Designing a nanobody against Arabidopsis protein LURP-one-related 7

The target is protein LURP-one-related 7 from Arabidopsis thaliana: MADSETPYHPDPEDLRRIPVDLFASKKLPGLSSGDLGFADSSEHLVFILRKSSSSLKSLLDSSGVPLFSISRLHNGVWELHKGDVEKRKDLVLTVKRTSKRFSKTESEVSFAGESSENLVIKGVPFQKSCTIYSQDSIVAQTSLMYKLRQIYVGRSKFRLTIFPGSIDHSLVVAMVAIFLQG

The starting nanobody, numbered sequentially like the target, is: ELQLVESGGGLVQAGGSLTVSCAASGFTFDDYAMGWSRQAPGKERELVAGITSGGSTYYADTVKGRFTISRDNAKNTLYLQMNSLKPEDTAMYYCAAEDYYFGEWSDFDYWGQGTQVTVSG

This is the structural model for those sequences.
Amino acid sequence: MADSETPYHPDPEDLRRIPVDLFASKKLPGLSSGDLGFADSSEHLVFILRKSSSSLKSLLDSSGVPLFSISRLHNGVWELHKGDVEKRKDLVLTVKRTSKRFSKTESEVSFAGESSENLVIKGVPFQKSCTIYSQDSIVAQTSLMYKLRQIYVGRSKFRLTIFPGSIDHSLVVAMVAIFLQG
Amino acid sequence: ELQLVESGGGLVQAGGSLTVSCAASGFTFDDYAMGWSRQAPGKERELVAGITSGGSTYYADTVKGRFTISRDNAKNTLYLQMNSLKPEDTAMYYCAAEDYYFGEWSDFDYWGQGTQVTVSG
């Protein structure tokens, strides 16, 4: 028997290694006024960002259940806690701006309880531009939907692409929301 | 209701400097992203600079390195420091505010009446 055709088995992880797109907008079906929604390509809400005050927001799932609370401290550091704003649980991560040069901003994400795996976020928050790095790898990246509109440069709702990896999508969305606020 | 009033415009020689400011009232200033747009005669309005509620900034390529946007949240005031001014910077300068987070920037929610900056020479 000629067994020169070595069996090839696609690794199941390779079949699941595709980027996920979320589309951020204030104008989505089922979204309350004042909220920012993150939807899939079919416009089904996946996450909702809701403001309680200028320094306090909630990230919710599609059913409105609180996943995280986002708070800004007076020293400019941002904290992410599990749970809603009134019953905050464990600290999950912090985000701190480390560099600002013209329009470019860099921030560092530090996870609670871990001694390593800080992330770096780089971009232009006002233009809805950011890229999240884990060392040399891109975790997620925003892109403007300019070509779909063709009317105004840099002034559309944006797309968030999350690349395959170990970081929970809700954490990625929270980090993006923090970075684009400031 | 939110009101925006620009001031500080005027006539300045090329190479000179000028600061325009925007006084805001009737709202929680800290919650808004703010911006400066300008419109020269016969041209479309263009975004010149922007600043998020958290203080991150944006500059159009035509003004990078020459203009500085800043905000004083205690005084509800937005500033644009303009250095190394050129005749091409001549325009009506408008203060603008975007409600909350990530609005669709093409439609700032609030605008001032503008202040004229004229650069001669």

All structures and outcomes here are computed predictions, and none has been checked by experiment.

1. Asp31Ser + Ile51Phe + Thr57Glu + Phe102Trp is slightly disfavored by the calculation. Binder residue 31 gives up its salt bridge to target Lys51. The larger ring at binder position 102 keeps target Leu36 and Leu180 but exchanges Lys128 and Phe158 for neighbors including Leu49 and Ala177. Either change could contribute, and the starting design remains the current lead.

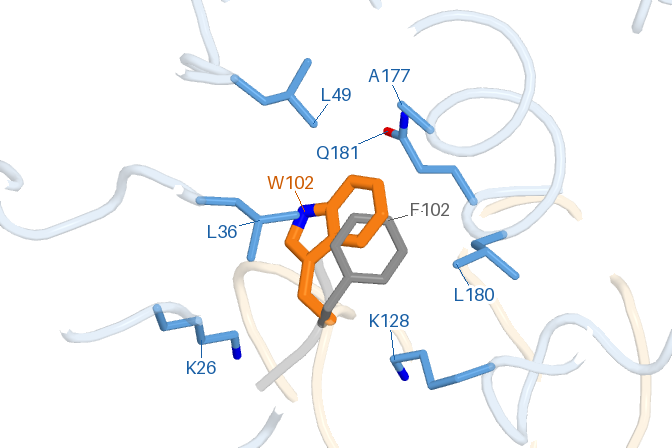
Phe102Trp near target Leu36, Leu49 and Leu180, with the old side chain gray, the new one orange and target residues blue. Throughout, dashed lines are the polar contacts of just the one model drawn; the text goes by what most predictions agree on, which may be fewer bonds.

2. Ile51Tyr + Thr52Met + Gly54Tyr + Tyr58Leu + Gly103Asp is predicted to be severely damaging. In the current lead, Thr52 and Gly54 hydrogen-bond to the backbone of target Gln181, while Tyr58 rests against target Phe126 and Gln127. Bulkier residues may disrupt this close fit of CDR2, but the variant cannot be placed reliably.

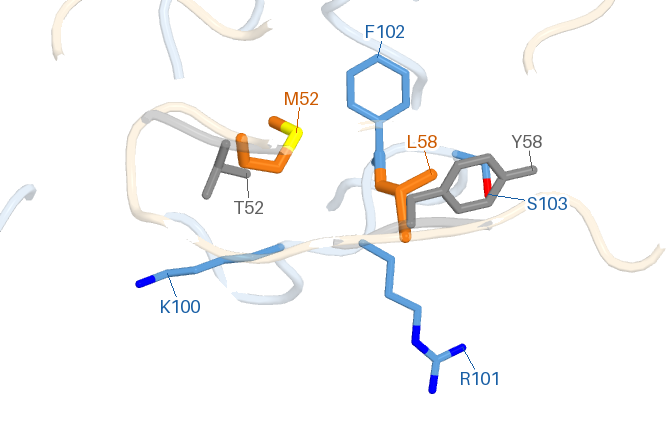
Tyr58Leu + Thr52Met near target Lys100, Arg101 and Phe102, with the old binder superimposed on the new pose.

3. Glu98Asp + Asp99Glu + Tyr101Phe + Phe102Gly + Gly103Ser is expected to enhance affinity and becomes the current lead. The binder shifts, and its Phe101 takes over the hydrophobic patch of target Leu36, Phe158 and Leu180 from its former Phe102. Binder Asp98 also gains a salt bridge to target Lys26. The patch can apparently be filled from either loop position.

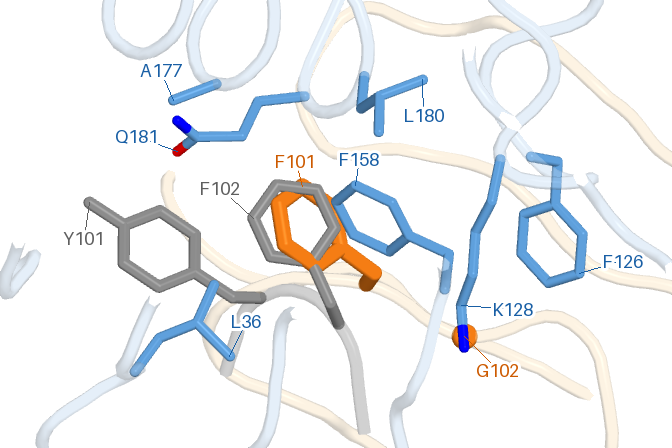
Tyr101Phe + Phe102Gly beside target Leu36, Phe126, Phe158 and Leu180.

4. The calculation favors Glu99Gln + Ser103Glu + Glu104Trp + Trp105Ser + Ser106Gly, and all five replacements are carried forward. Binder position 104, previously without a stable contact, now lays a tryptophan against target Lys128, Leu144 and Lys157. Binder Gln99 hydrogen-bonds to the backbone of target Gly34. Both additions plausibly help, since an indole can cover the hydrocarbon stems of lysines and an amide can satisfy exposed backbone.

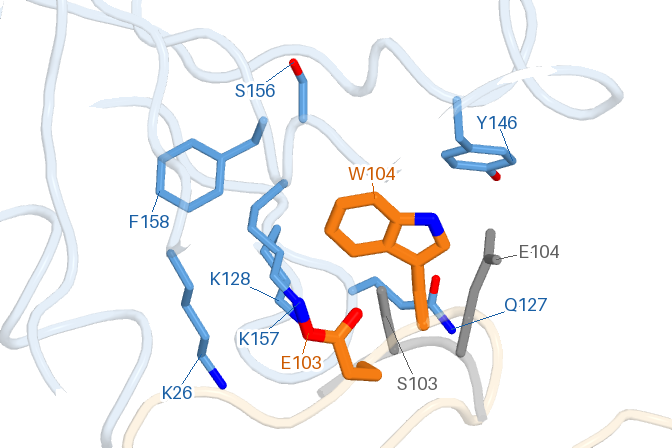
Glu104Trp + Ser103Glu with target Lys26, Lys128 and Lys157.

5. Gly50Val + Ser56Ile is far inferior by the score. No dependable pose emerges. Isoleucine cannot make the hydrogen bonds that binder Ser56 forms with target Thr105 and the Gly182 backbone, and valine may crowd target Phe126, which binder Gly50 only grazes. The two effects cannot be separated here.

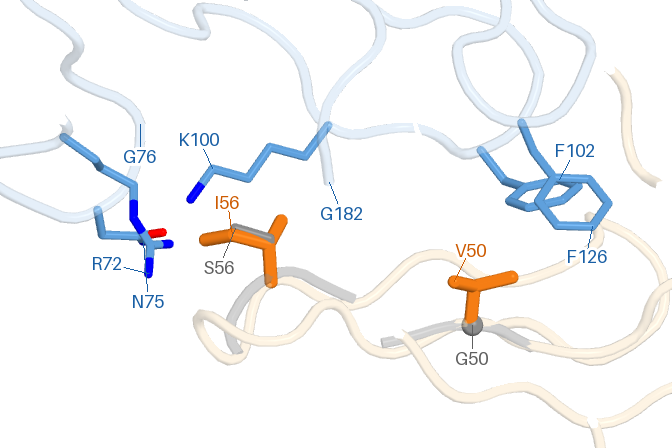
Ser56Ile + Gly50Val near target Arg72, Phe126 and Gly182, with the old binder superimposed on the new pose.

6. Tyr32Glu + Phe101Met is expected to be a much weaker binder. The pose changes, and binder residue 101 leaves target Leu36, Phe158, Ala177 and Leu180 for Leu49, Arg50, Lys51 and Lys57. Binder Glu32 finds no lasting partner. A flexible methionine may anchor the hydrophobic patch less well than a rigid ring.

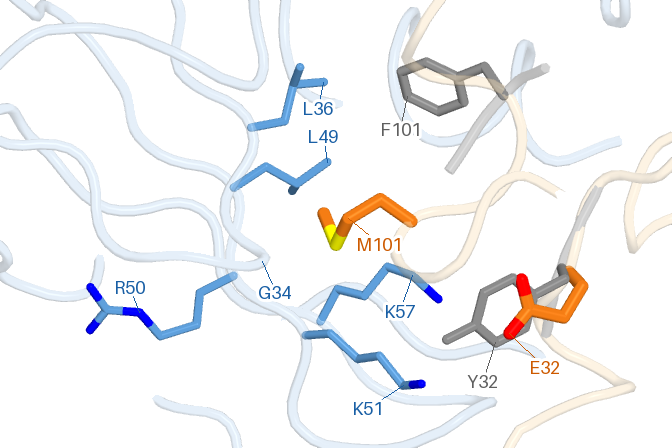
Phe101Met + Tyr32Glu near target Leu49, Lys51 and Lys57, with the old binder superimposed on the new pose.

7. Thr57Ile is predicted to be tolerated, with no clear gain, and is not retained. Binder residue 57 hydrogen-bonds to target Ser103 through its backbone both before and after, which may explain why the side chain matters little.

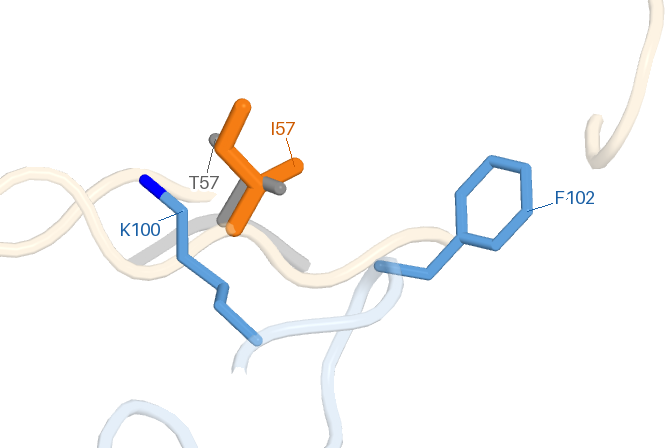
Thr57Ile beside target Lys100 and Phe102.

8. Ser53Glu + Ser105Pro is probably inferior by the score. Binder residue 53 trades hydrogen bonds with target Arg72 for a salt bridge to Lys57 and packing against Trp78. Binder Pro105 has no persistent contact, and hydrogen bonds to target Lys100 and Thr105 disappear elsewhere. Proline might restrict CDR3 unfavorably, although the contacts do not settle the cause.

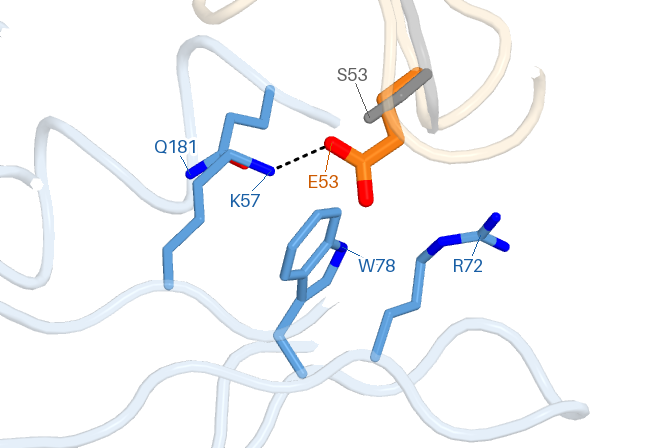
Ser53Glu with target Lys57, Arg72, Trp78 and Gln181.

9. Ser53Glu + Thr57Ile is slightly favored by the calculation and becomes the current lead. Where serine offered hydrogen bonds, binder Glu53 now forms salt bridges with both target Lys57 and Arg72, while still bonding to the Gln181 backbone. Because Thr57Ile alone is neutral, charge complementarity is the likelier source of the gain, and proline the likelier liability in variant 8.

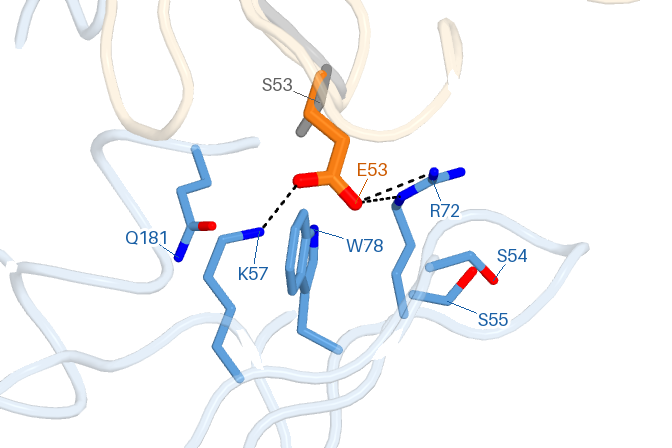
Ser53Glu among target Ser55, Lys57, Arg72 and Gln181.

10. Glu53Tyr + Trp104Glu + Asp107Gln is expected to reduce affinity. Binder Tyr53 still meets target Arg72 but cannot form salt bridges. Binder residue 104 leaves target Leu144 and pairs with Lys128 and Lys147, while binder Gln107 stays peripheral. The new ion pairs apparently fail to repay the loss of the acid at 53 and the ring at 104.

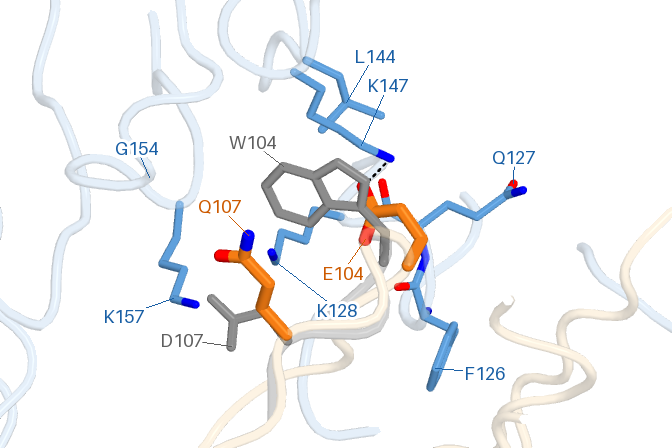
Trp104Glu + Asp107Gln near target Lys128, Leu144, Lys147 and Gly154.

11. Ile57Thr + Tyr100Trp + Trp104Tyr is predicted to be slightly advantageous and is adopted. Binder Trp100 keeps the hydrogen bond to the target Gly34 backbone, loses those to Leu49 and Lys51, and extends its packing to Lys26 and Arg50. Binder Tyr104 lies against target Gln127 instead of Leu144. Broader coverage by Trp100 may help, though its contribution is not isolated.

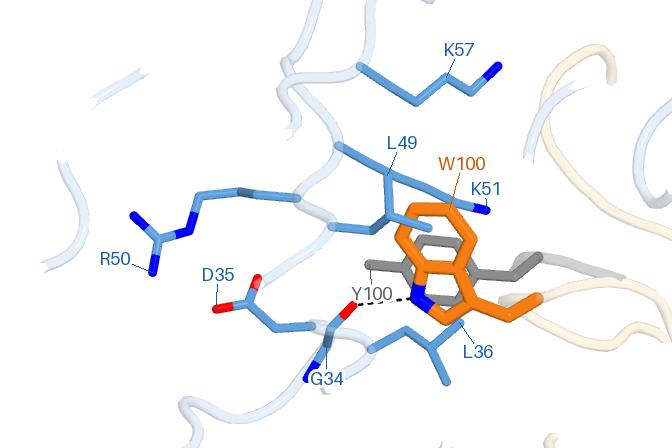
Tyr100Trp against target Gly34, Leu36, Leu49, Arg50 and Lys51.

12. Phe27Arg + Asp30Glu + Gly35Ala is about equal by the score, so the current lead stands. Binder Glu30 gains a hydrogen bond to target Ser54, binder Ala35 brushes target Phe126, and position 27 remains unengaged. Loss of the salt bridge between binder Asp31 and target Lys57 may offset these small additions.

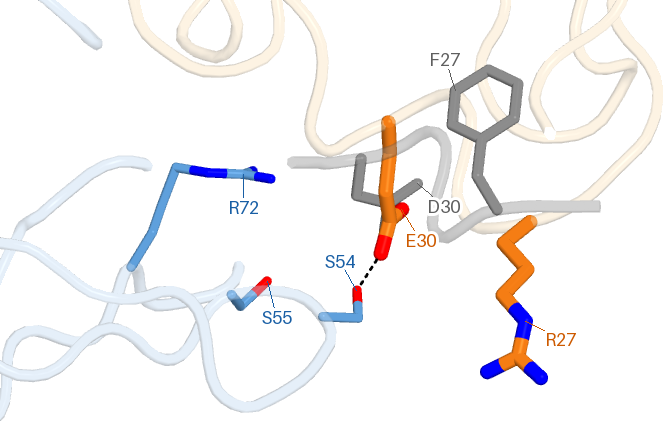
Asp30Glu + Phe27Arg with target Ser54, Ser55 and Arg72.

13. The calculation strongly disfavors Gly50Trp. The new ring does contact target Phe126, but binder Leu47 loses its own packing there. Binder Thr52 also loses its bond to target Gln181, and binder Glu53 its salt bridge to target Lys57. Bulk at position 50 seems to disturb the seating of CDR2, consistent with variant 5.

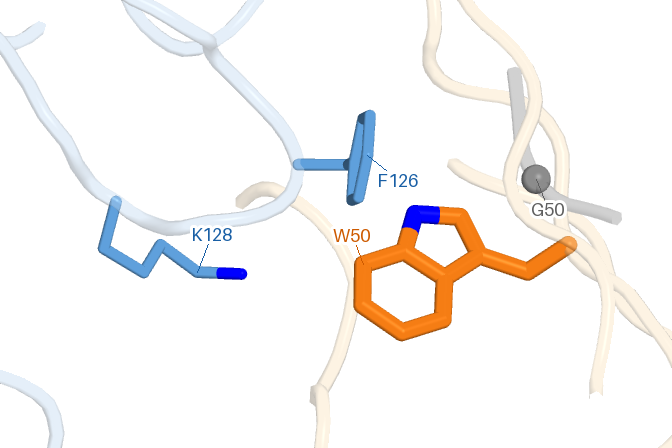
Gly50Trp beside target Phe126 and Lys128.

14. Glu103Tyr is expected to give a weaker binder. A salt bridge to target Lys128 is exchanged for hydrogen bonds to target Lys26 and Ser156. This single replacement suggests that a negative charge suits these lysine-rich surroundings better than a neutral phenol.

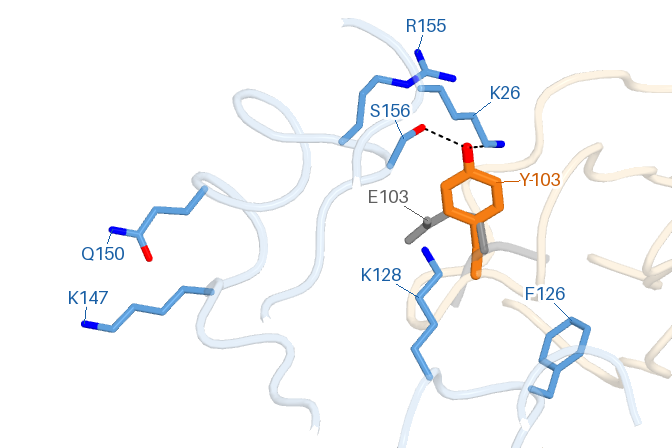
Glu103Tyr among target Lys26, Lys128 and Ser156.

15. Phe27Arg + Gly35Ser + Tyr104Trp is predicted to be neutral and is not kept. The ring at binder position 104 moves from target Gln127 to Leu144, Lys147 and Ile151. Binder Ser35 only skims target Phe126, and binder Arg27 has no stable partner. One set of contacts seems to replace another of similar worth.

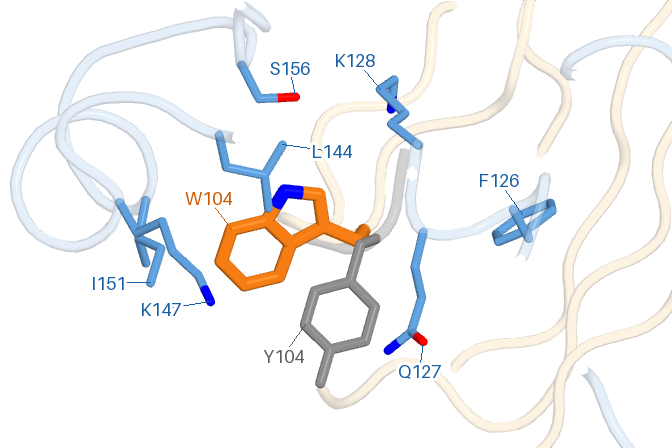
Tyr104Trp near target Gln127, Leu144, Lys147 and Ile151.

16. Ser56Thr is slightly superior by the score and becomes the current lead. Threonine preserves the hydrogen bond to the target Gly182 backbone and adds one to Arg97, while packing against target Pro125 is lost. Elsewhere, binder Asp31 switches its salt bridge from target Lys57 to Arg72. A small hydroxyl side chain appears to suit position 56.

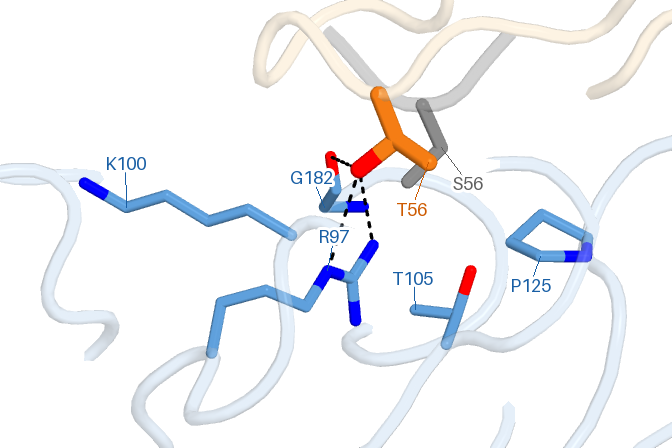
Ser56Thr with target Arg97, Pro125 and Gly182.

17. Thr28Leu + Thr52Ser + Phe101Asn is expected to reduce affinity sharply. The complex can no longer be modelled with confidence. A small polar asparagine is a poor substitute for the ring covering target Leu36, Phe158 and Leu180, and serine at binder position 52 offers less surface to target Phe126. As in variant 6, losing Phe101 is a likely but unisolated cause.

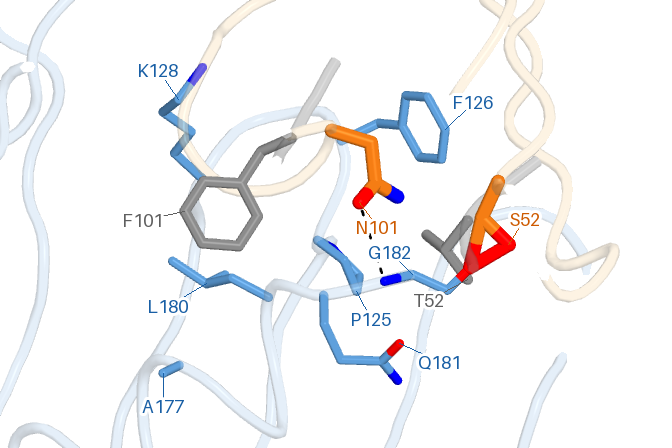
Phe101Asn + Thr52Ser near target Phe126, Leu180 and Gln181.

18. Ala33Ser + Thr56Ser is mildly disfavored by the calculation. Binder residue 33 remains at the edge of target Phe126, and binder Ser56 bonds to target Arg97 and Gly182 just as threonine does. The direction agrees with variant 16, but the Arg97 bond cannot explain the difference. Losses elsewhere, including the salt bridge from binder Asp31 to target Arg72, may matter.

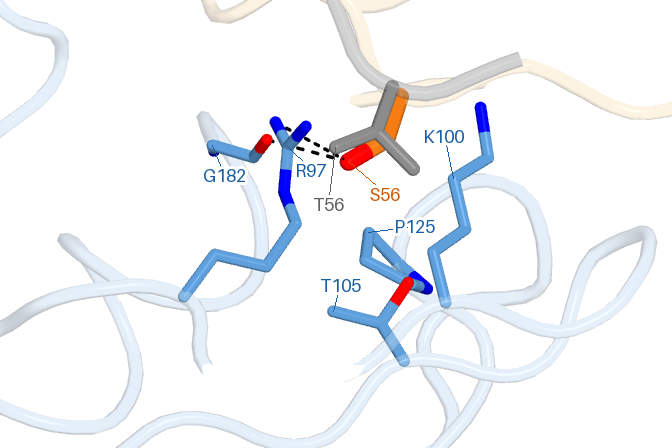
Thr56Ser with target Arg97, Pro125 and Gly182.

19. Phe27Arg + Gly35Ala + Thr56Ser + Lys64Arg + Tyr104Trp is predicted to be slightly advantageous and is adopted. Binder residue 104 leaves target Phe126, Gln127 and Tyr146 to settle among Lys26, Leu36, Lys128, Ser156, Lys157 and Phe158. Binder Ala35 packs against target Phe126, and binder Ser56 bonds to target Thr105 instead of Arg97. Neither new arginine makes a lasting contact. Since Ala35 and Trp104 each appear in neutral variants, the gain may depend on the combination.

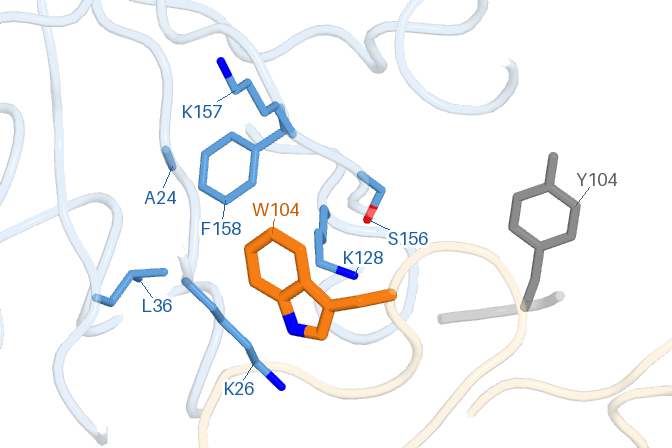
Tyr104Trp near target Lys26, Leu36, Lys128 and Phe158, with the old binder superimposed on the new pose.

Variant 19 is the best design overall, far superior to the start by the score and with a confidently predicted interface: ELQLVESGGGLVQAGGSLTVSCAASGRTFDDYAMAWSRQAPGKERELVAGITEGGSTYYADTVRGRFTISRDNAKNTLYLQMNSLKPEDTAMYYCAADQWFGEWSGDFDYWGQGTQVTVSG

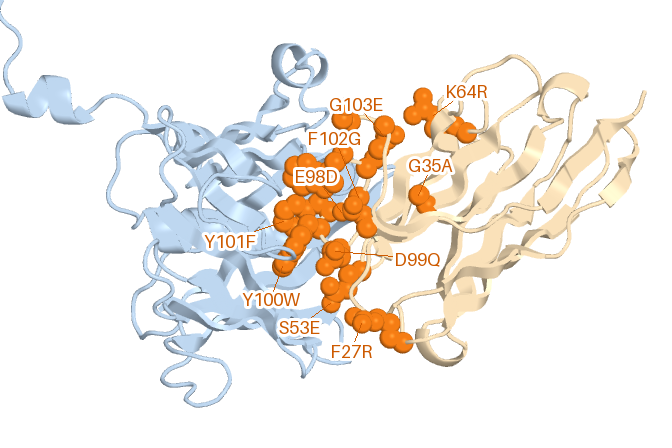
The final complex, with the target pale blue, the binder pale orange and side chains that differ from the start as orange spheres.

The predictions favor an aromatic core in CDR3. Binder Phe101 covers target Leu36, Phe158, Ala177 and Leu180, and binder Trp100 lies along target Leu49 to Lys51. Another aromatic ring suits binder position 104, although its placement varies. Acids complement the surrounding basic surface: binder Glu53 pairs with target Lys57 and Arg72, Asp31 with target Lys51, and Asp98 and Asp109 with target Lys26, while Glu103 sits by target Lys128.

The predictions also favor a compact CDR2, with Gly54 against the target Gln181 backbone and serine or threonine at 56 bonding to target Gly182. Binder Ala35, Leu47, Thr52, Tyr58 and Phe108 supply packing around target Phe126. The clearest changes to avoid are a bulky residue at binder position 50 and tyrosine in place of the acid at 103. Combined replacements also argue against removing the ring at 101 or crowding positions 52, 54 and 56.